# Designing a minibinder against a bacterial capsular biosynthesis protein

A leucine on one strand of this bacterial capsular biosynthesis protein marked the binding site, its backbone available for hydrogen bonding beside a neighbouring helix. The binder was a helical miniprotein of 91 residues. No experiments were involved, so all structures and binding effects here are computational predictions.

Target sequence: MQQQNSPKKTLVIDLDNTITIDDARPYSEKLPNTAVIEKMRLYKEKGYNIVIYTARRMRTFNNDEASIVANIADVTLQWLRKHNVPFDGLKFGKPYAENAFYVDDRCIRPNEFLELSEAAIFNLFDANSEDLCKMP

Starting binder: QDEEEEARAALSEALSQALSELLEKKGSASVISIDEIFDAMKEYMKREAKKYAKEGKGKEAAERIFKAMVTFFPDKKKELEEFLKEILSSQ

Predicted complex (target, then binder):
């Protein structure tokens, strides 16, 4: 019989303008957001599985994930290793559109990731669910 | 400086080949695991050693890729040394 521990928690985190400081630099030369990376290390120490999910080159390759991986995955992986970013997996193909934004009940912004504790983040998610359940 | 550039180019080549093999197995929509990249790069080193052994260059090919892998996975150096010995003993 499998002893059922708590499910392994997963952090799914964006790459550009979250782990990197997004500017005009080439992908290989992007500056790291060291505060975000340090916070990711804390979550890794807590036992989180960390998946980086990126929209890199989605615009360039018209959402063709195979072409994106063939063209940019090695540069992305080398950058992540160069800056000692803790991660377990990397996924390309995050949906992209100009002038778009995401809505999700399990999302926070990078500044919230930096400022809030793990417990406070989950309290945000729980409070949203409670509000919806109490609505007439 | 030139040696550092050659090492980076060798690493890029090895990574690209490992990623191509992973995509064939898993598809491009899959999460790319760092452990799977390590395993795929080891298989690439083995294949290249076999390929170039026919010309007496198997050791050179294996050692070139070994150096690239140690650069990318310095914490795996001991395991990679054992794997290189295994490859060369099968030549």
């Amino acid at each position: 019989m499998q002893q059922q521990n708590s499910p392994k928690k997963t952090l799914v985190i964006d790459l550009d303008n979250t782990i990197t400081i997004d500017d005009a630099r080439p992908y290989s030369e992007k500056l790291p957001n060291t505060a975000v990376i340090e916070k990711m290390r804390l979550y890794k120490e807590k036992g989180y599985n960390i998946v980086i999910y990126t929209a890199r080159r989605m615009r360039t390759f018209n959402n063709d994930e195979a072409s994106i991986v063939a063209n940019i995955a090695d540069v992305t992986l080398q950058w992540l290793r160069k800056h000692n970013v803790p991660f377990d997996g990397l996924k390309f193909g995050k949906p992209y559109a100009e002038n778009a934004f995401y809505v999700d009940d399990r999302c926070i912004r990078p500044n919230e990731f930096l400022e809030l504790s793990e417990a406070a983040i989950f309290n945000l998610f729980d409070a949203n669910s409670e509000d919806l359940c109490k609505m007439p | 400086q030139d040696e550092e550039e050659e090492a980076r180019a060798a690493l890029s080549e090895a990574l690209s080949q490992a990623l191509s093999e992973l995509l064939e197995k898993k598809g491009s929509a899959s999460v790319i695991s760092i452990d799977e990249i390590f395993d795929a790069m080891k298989e690439y080193m083995k294949r290249e050693a076999k390929k170039y052994a026919k010309e007496g260059k198997g050791k050179e090919a294996a050692e070139r890729i070994f150096k690239a892998m140690v650069t990318f996975f310095p914490d795996k150096k001991k395991e990679l040394e054992e794997f290189l010995k295994e490859i060369l003993s099968s030549q």

The binder began with helix 1 against the target's helix around Asp74, Leu77 and Gln78. The following loop ran along the target's strand at Leu90, and helices 2 and 3 added contacts. Each design was built on the running best, initially this starting binder.

## L19F, L23E and A29G

In binder helix 1, Leu19 packed against target Ala73, Asp74 and Leu77, and Leu23 against Val69. Loop residue Ala29 made a backbone hydrogen bond to target Lys91. The predicted interface was better than that of the running best, and all three changes were kept.

Phe19 reached target Val69, Ala73, Leu90 and Phe92, plausibly filling the hydrophobic space between helix and strand. Glu23 still touched Val69, and Gly29 added a backbone bond to target Glu65. Their individual contributions could not be separated.

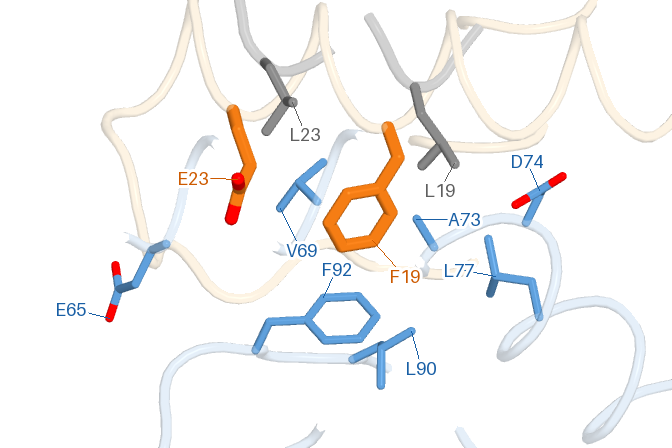
L19F and L23E near target Val69, Ala73, Leu90 and Phe92, with old side chains gray, new ones orange and target residues blue. Dashes in these pictures mark polar contacts in a single prediction; the text goes by what most predictions agree on, which may be fewer bonds.

## V31H and I37S

Val31, in the binder's loop, rested on target Val51, Gly89 and Lys91, while Ile37 in helix 2 met Leu77. According to the prediction, this variant bound far worse than the running best. No reliable pose emerged, perhaps because two nonpolar contacts had turned polar together.

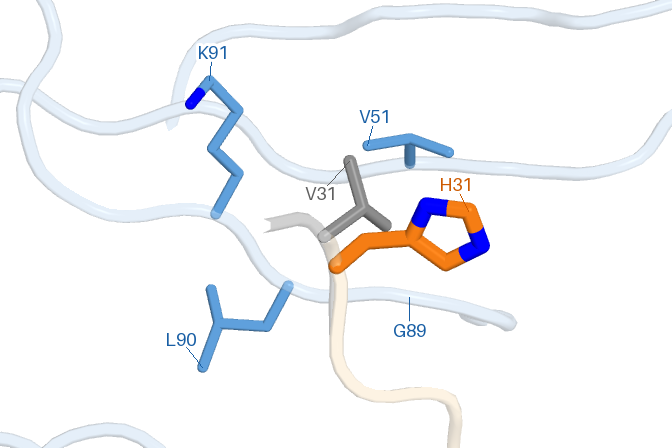
V31H, overlaid on the earlier pose, near target Val51, Gly89 and Lys91.

## L11T and I32Y

Binder Leu11 lay against target Gln78, and the backbone of loop residue Ile32 paired with target Leu90. These changes greatly weakened predicted affinity. The binder could not be placed confidently; threonine may have lost packing, or tyrosine crowded the loop.

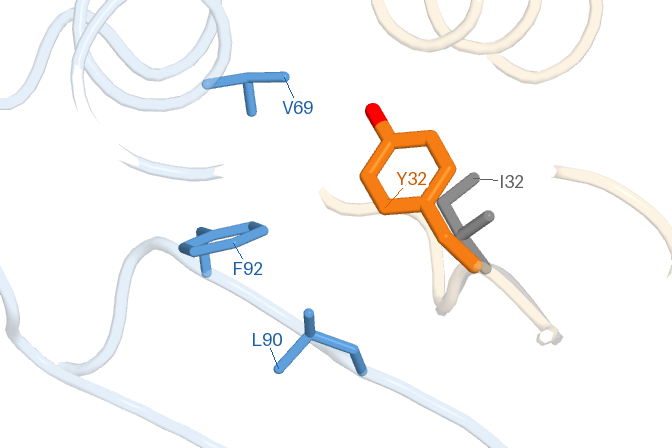
I32Y near target Val69, Leu90 and Phe92.

## L15H and S28H

Leu15 in binder helix 1 contacted target Asp74, Leu77 and Gln78, and loop residue Ser28 hydrogen-bonded to Glu65. Carrying both histidines, the binder was about unchanged in predicted binding, so neither was kept. His15 hydrogen-bonded to Asp74 and stayed against Leu77, possibly offsetting its lost Gln78 contact. His28 only grazed Glu65 and Ala66.

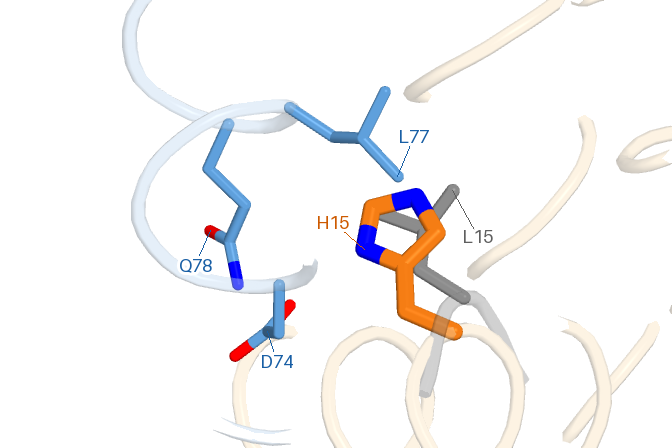
L15H near target Asp74, Leu77 and Gln78.

## F19L, S20F and S30M

Binder Phe19 bridged the target's helix and strand, while neighbouring Ser20 brushed Val69 and loop residue Ser30 brushed Leu90 and Lys91. For this variant, predicted binding deteriorated. Leu19 reached only target Ala73 and Leu77, Phe20 found no lasting partner, and Met30 remained marginal. Binder Ile32 gained packing on Leu90 and Phe92, apparently too little to replace the ring.

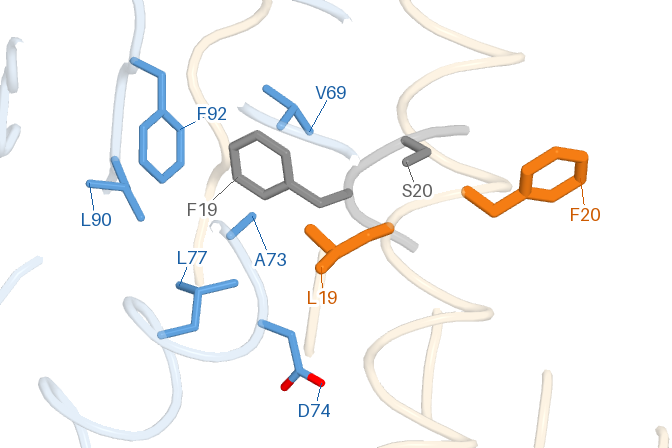
F19L and S20F near target Val69, Ala73, Leu77 and Phe92.

## F19L and I32V

Binder Phe19 and Ile32 both met target Leu90, through side chain and backbone respectively. The modelled interface was far worse than that of the running best. Its geometry was uncertain, but shrinking both residues may have left the hydrophobic centre underfilled.

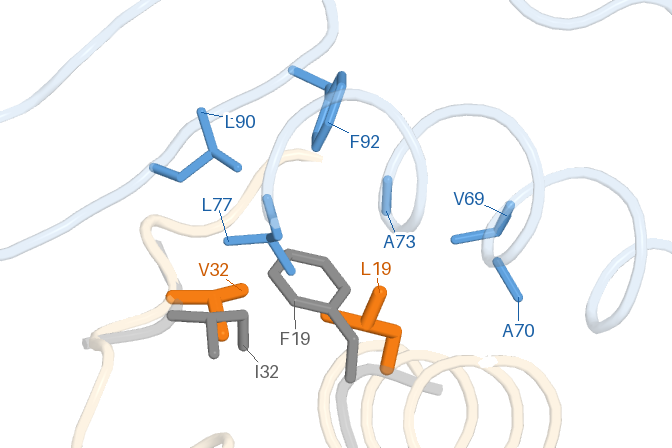
F19L and I32V near target Ala73, Leu77, Leu90 and Phe92.

## L15W and I37V

Binder Leu15 and Ile37 approached target Leu77 from different helices. The prediction had this variant binding far worse than the running best, with no dependable pose. Tryptophan may have been too bulky, or valine too short.

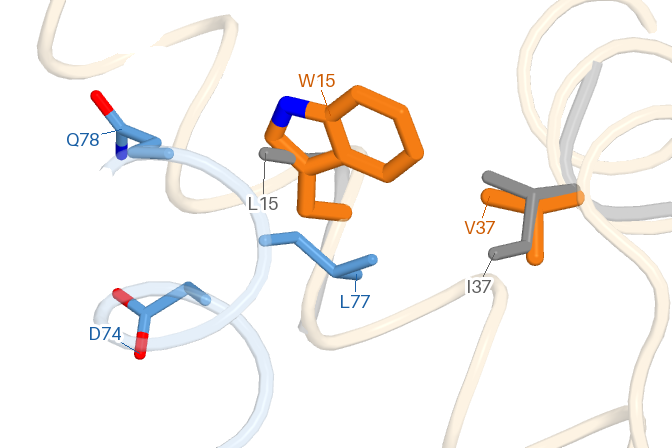
L15W and I37V, overlaid on the earlier pose, near target Asp74, Leu77 and Gln78.

## F19I and I32V

Binder Phe19 covered target Val69, Ala73, Leu90 and Phe92, beside the backbone bond from Ile32. The changes weakened predicted affinity. Val32 kept that bond and packed against Leu90, but Ile19 scarcely reached Ala73. Loss of the ring's reach was the likelier cause.

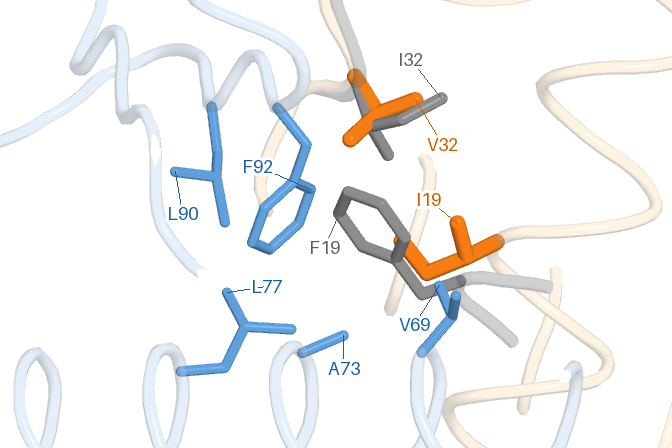
F19I and I32V near target Ala73, Leu90 and Phe92.

## L11K and G29Q

Binder Leu11 leaned on target Gln78, and the Gly29 backbone bonded to Glu65 and Lys91. With these changes, predicted binding was severely impaired. No trustworthy pose was obtained; lysine may have packed poorly, or glutamine restricted the loop's shape.

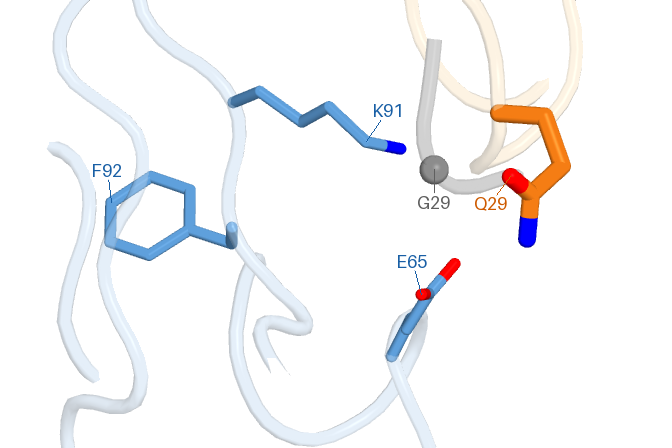
G29Q, overlaid on the earlier pose, near target Glu65, Lys91 and Phe92.

## L11N and S20M

In binder helix 1, Leu11 packed against target Gln78 and Ser20 skimmed Val69. Binding probably deteriorated in this modelled variant. Met20 gained target Ala70, but Asn11 nearly lost Gln78. Together with the threonine and lysine designs, this suggested a preference for nonpolar packing at position 11.

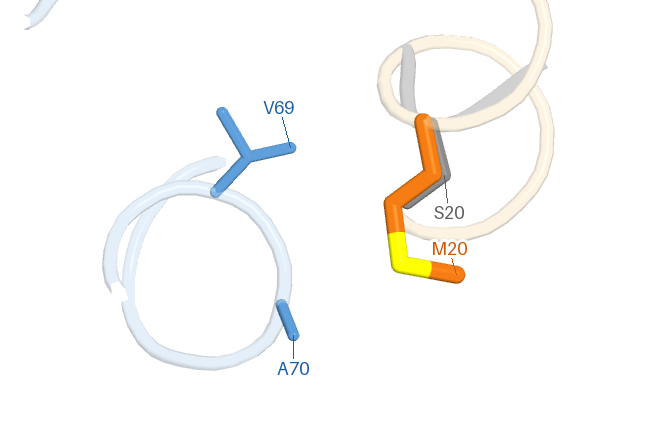
S20M near target Val69 and Ala70.

## E6L and S33T

Glu6 in binder helix 1 had no stable target contact, and loop residue Ser33 lightly touched Asp88 and Gly89. The computed interface was better than that of the running best, and both changes were carried forward. Contacts stayed the same and did not explain the gain.

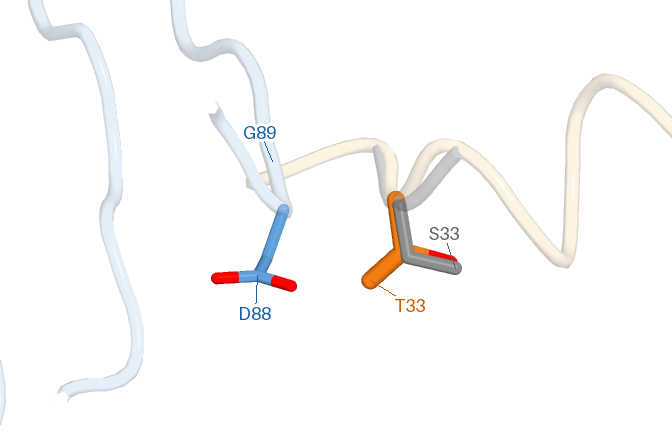
S33T near target Asp88 and Gly89.

## R8Q and I37L

Arg8 in binder helix 1 had no regular target partner, while Ile37 packed against Leu77. According to the prediction, the variant bound better, and it became the running best. Gln8 hydrogen-bonded to target Gln78, as paired amides readily do, and Leu37 retained Leu77. The new bond or a better hydrophobic fit could have been responsible.

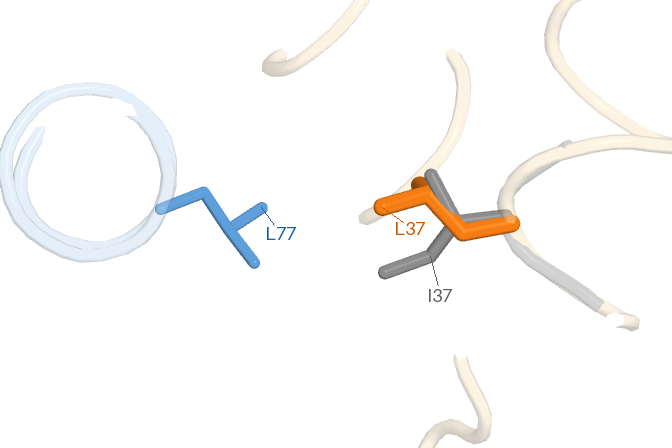
I37L beside target Leu77.

## L15M and F72I

Binder Leu15 contacted target Asp74, Leu77 and Gln78; Phe72 in helix 3 covered Leu77 and Arg81, with a backbone bond to the latter. The pair sharply weakened predicted affinity.

Met15 exchanged Gln78 for Ala73, and Ile72 kept the bond but stopped packing on Arg81. A salt bridge that binder Glu23 had by then formed with target Arg57 also vanished. An aromatic face may suit arginine's flat guanidinium group better than isoleucine does.

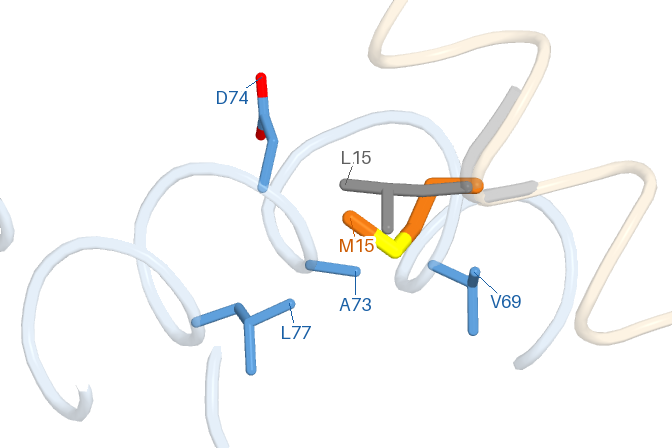
L15M near target Ala73, Asp74 and Leu77, with the old binder overlaid on the new pose.

## S16R and I34W

Binder Ser16 grazed target Asn71 and Asp74. Ile34, in helix 2, packed on Phe87 and Asp88 and paired with the Asp88 backbone. Carrying these changes, the binder was impaired in predicted binding.

Arg16 formed a salt bridge with Asp74 and bonded to target Ala70, while Trp34 reached Leu77, Arg81 and Phe87. However, the Asp88 backbone bond disappeared, as did binder Ser12's bond to Asp74 and Glu23's salt bridge. The new contacts apparently displaced more useful ones.

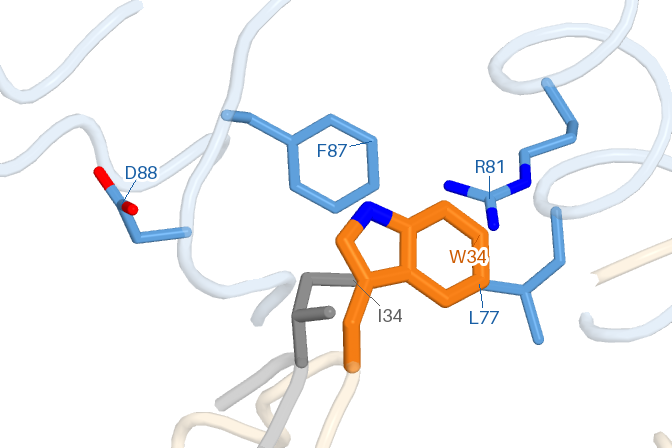
I34W near target Leu77, Arg81, Phe87 and Asp88.

## A7V and I34L

Ala7 in binder helix 1 made no lasting target contact, and Ile34 sat against Phe87 and Asp88. For this variant, predicted binding improved, and both changes were retained. Val7 stayed off the target, while Leu34 preserved the Phe87 packing and Asp88 backbone bond. No added contact explained the result.

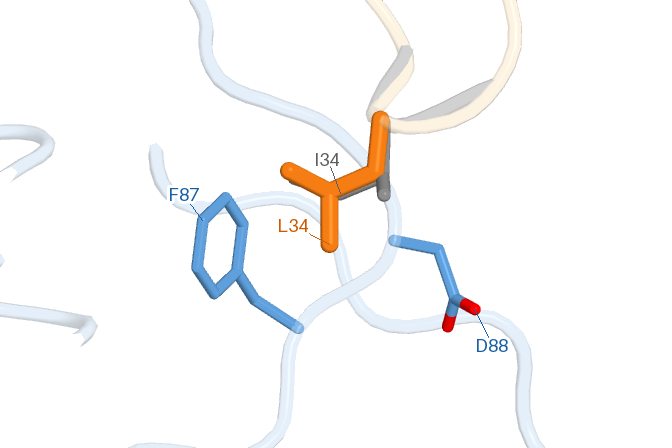
I34L near target Phe87 and Asp88.

## S28E and S89A

Neither binder Ser28 in the loop nor Ser89 in helix 4 now touched the target consistently. The predicted interface was about equal to that of the running best, which stayed in place. Ala89 remained uninvolved. Glu28 formed a salt bridge with target Arg57, perhaps adding little because binder Glu23 already served that charge.

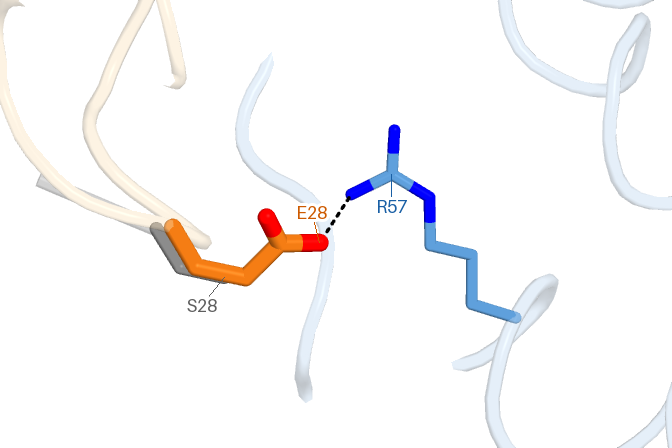
S28E near target Arg57.

## G29Y, V31Y and L34R

Binder Gly29 bonded to target Lys91, Val31 lay on Val51, Gly89 and Lys91, and Leu34 met Phe87 and Asp88. The variant was predicted to bind far worse than the running best.

Tyr31 added a hydrogen bond to target Asn49 and Arg34 kept the backbone pairing, but Tyr29 lost its Lys91 bond. Binder Glu23 and Phe72 also lost their bonds to Arg57 and Arg81, suggesting that the extra bulk shifted the binder.

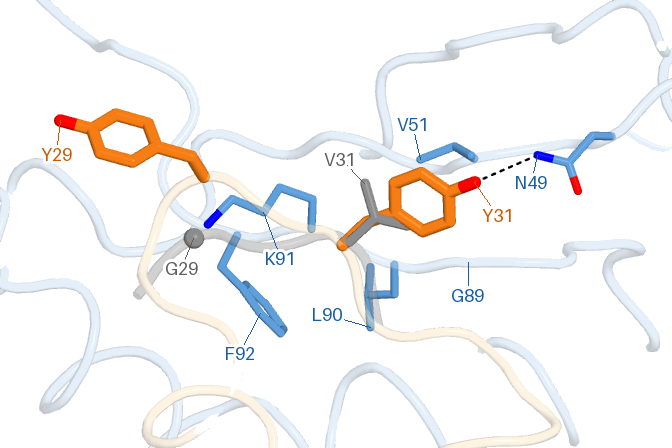
V31Y and G29Y near target Asn49, Val51, Gly89 and Lys91.

## D2S, A9E and S20A

Asp2, Ala9 and Ser20, all in binder helix 1, lacked stable target contacts. The changes left predicted affinity about as it was and were not kept. Their replacements also stayed off the target, which probably explained the indifference.

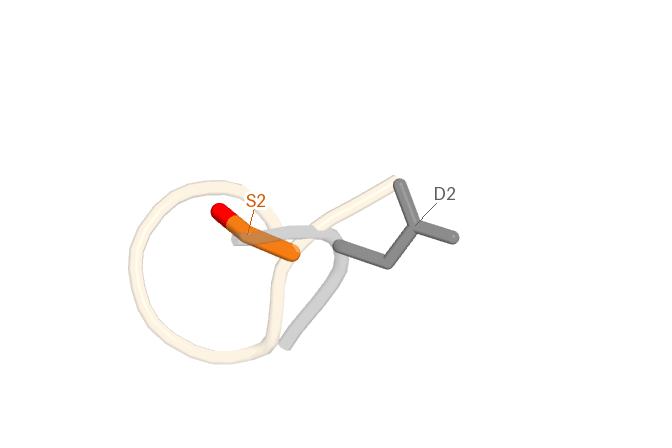
D2S, with no target residue close enough to draw.

## L15F, S16M and E23R

Binder Leu15 packed on target Asp74, Leu77 and Gln78, Ser16 brushed Ala70, Asn71 and Asp74, and Glu23 paired with Arg57. With all three changed, predicted binding was greatly impaired.

Phe15 kept the same partners and Met16 met Ala70, but Arg23 lay on Val69 without a salt bridge. Binder Leu11 lost Gln78 and Phe19 lost Leu90. Charge repulsion near Arg57, crowding of helix 1, or both may have been responsible.

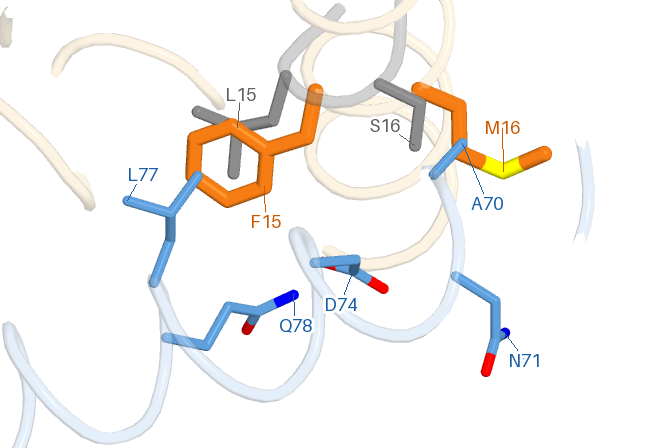
L15F and S16M near target Ala70, Asp74, Leu77 and Gln78.

## The resulting binder

The best design carried E6L, A7V, R8Q, L19F, L23E, A29G, S33T, I34L and I37L. It was predicted to bind far better than the starting binder, with a confidently modelled interface.

Final binder: QDEEELVQAALSEALSQAFSELEEKKGSGSVITLDELFDAMKEYMKREAKKYAKEGKGKEAAERIFKAMVTFFPDKKKELEEFLKEILSSQ

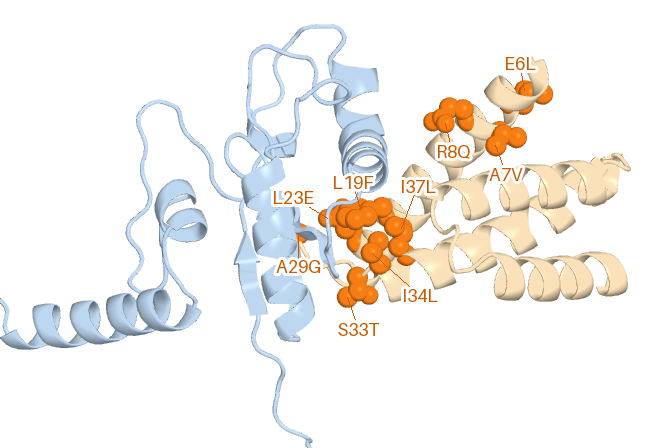
The final complex, with the target pale blue, the binder pale orange and changed side chains as orange spheres.

## What the target wants

The predictions favored a hydrophobic centre, with binder Phe19 spanning target Ala73, Leu77, Leu90 and Phe92. Leucines at binder positions 15 and 37, together with Phe72, surrounded target Leu77, although histidine appeared tolerable at 15. Binder Leu11 packed against target Gln78, while Gln8 and Ser12 supplied hydrogen bonds along that helix, and acidic Glu23 answered target Arg57.

Along the target's strand, the predictions favored compact binder residues: Gly29, Val31, Ile32 and Leu34. These preserved packing on target Val51 and Phe87 and backbone bonds to Lys91, Leu90 and Asp88.

Because changes always came in groups, each preference remains an inference. The predictions argued against losing the ring at binder position 19 or 72, placing polar residues at 11, shortening 37, reversing the charge at 23, and adding large aromatics at 15 or along the strand.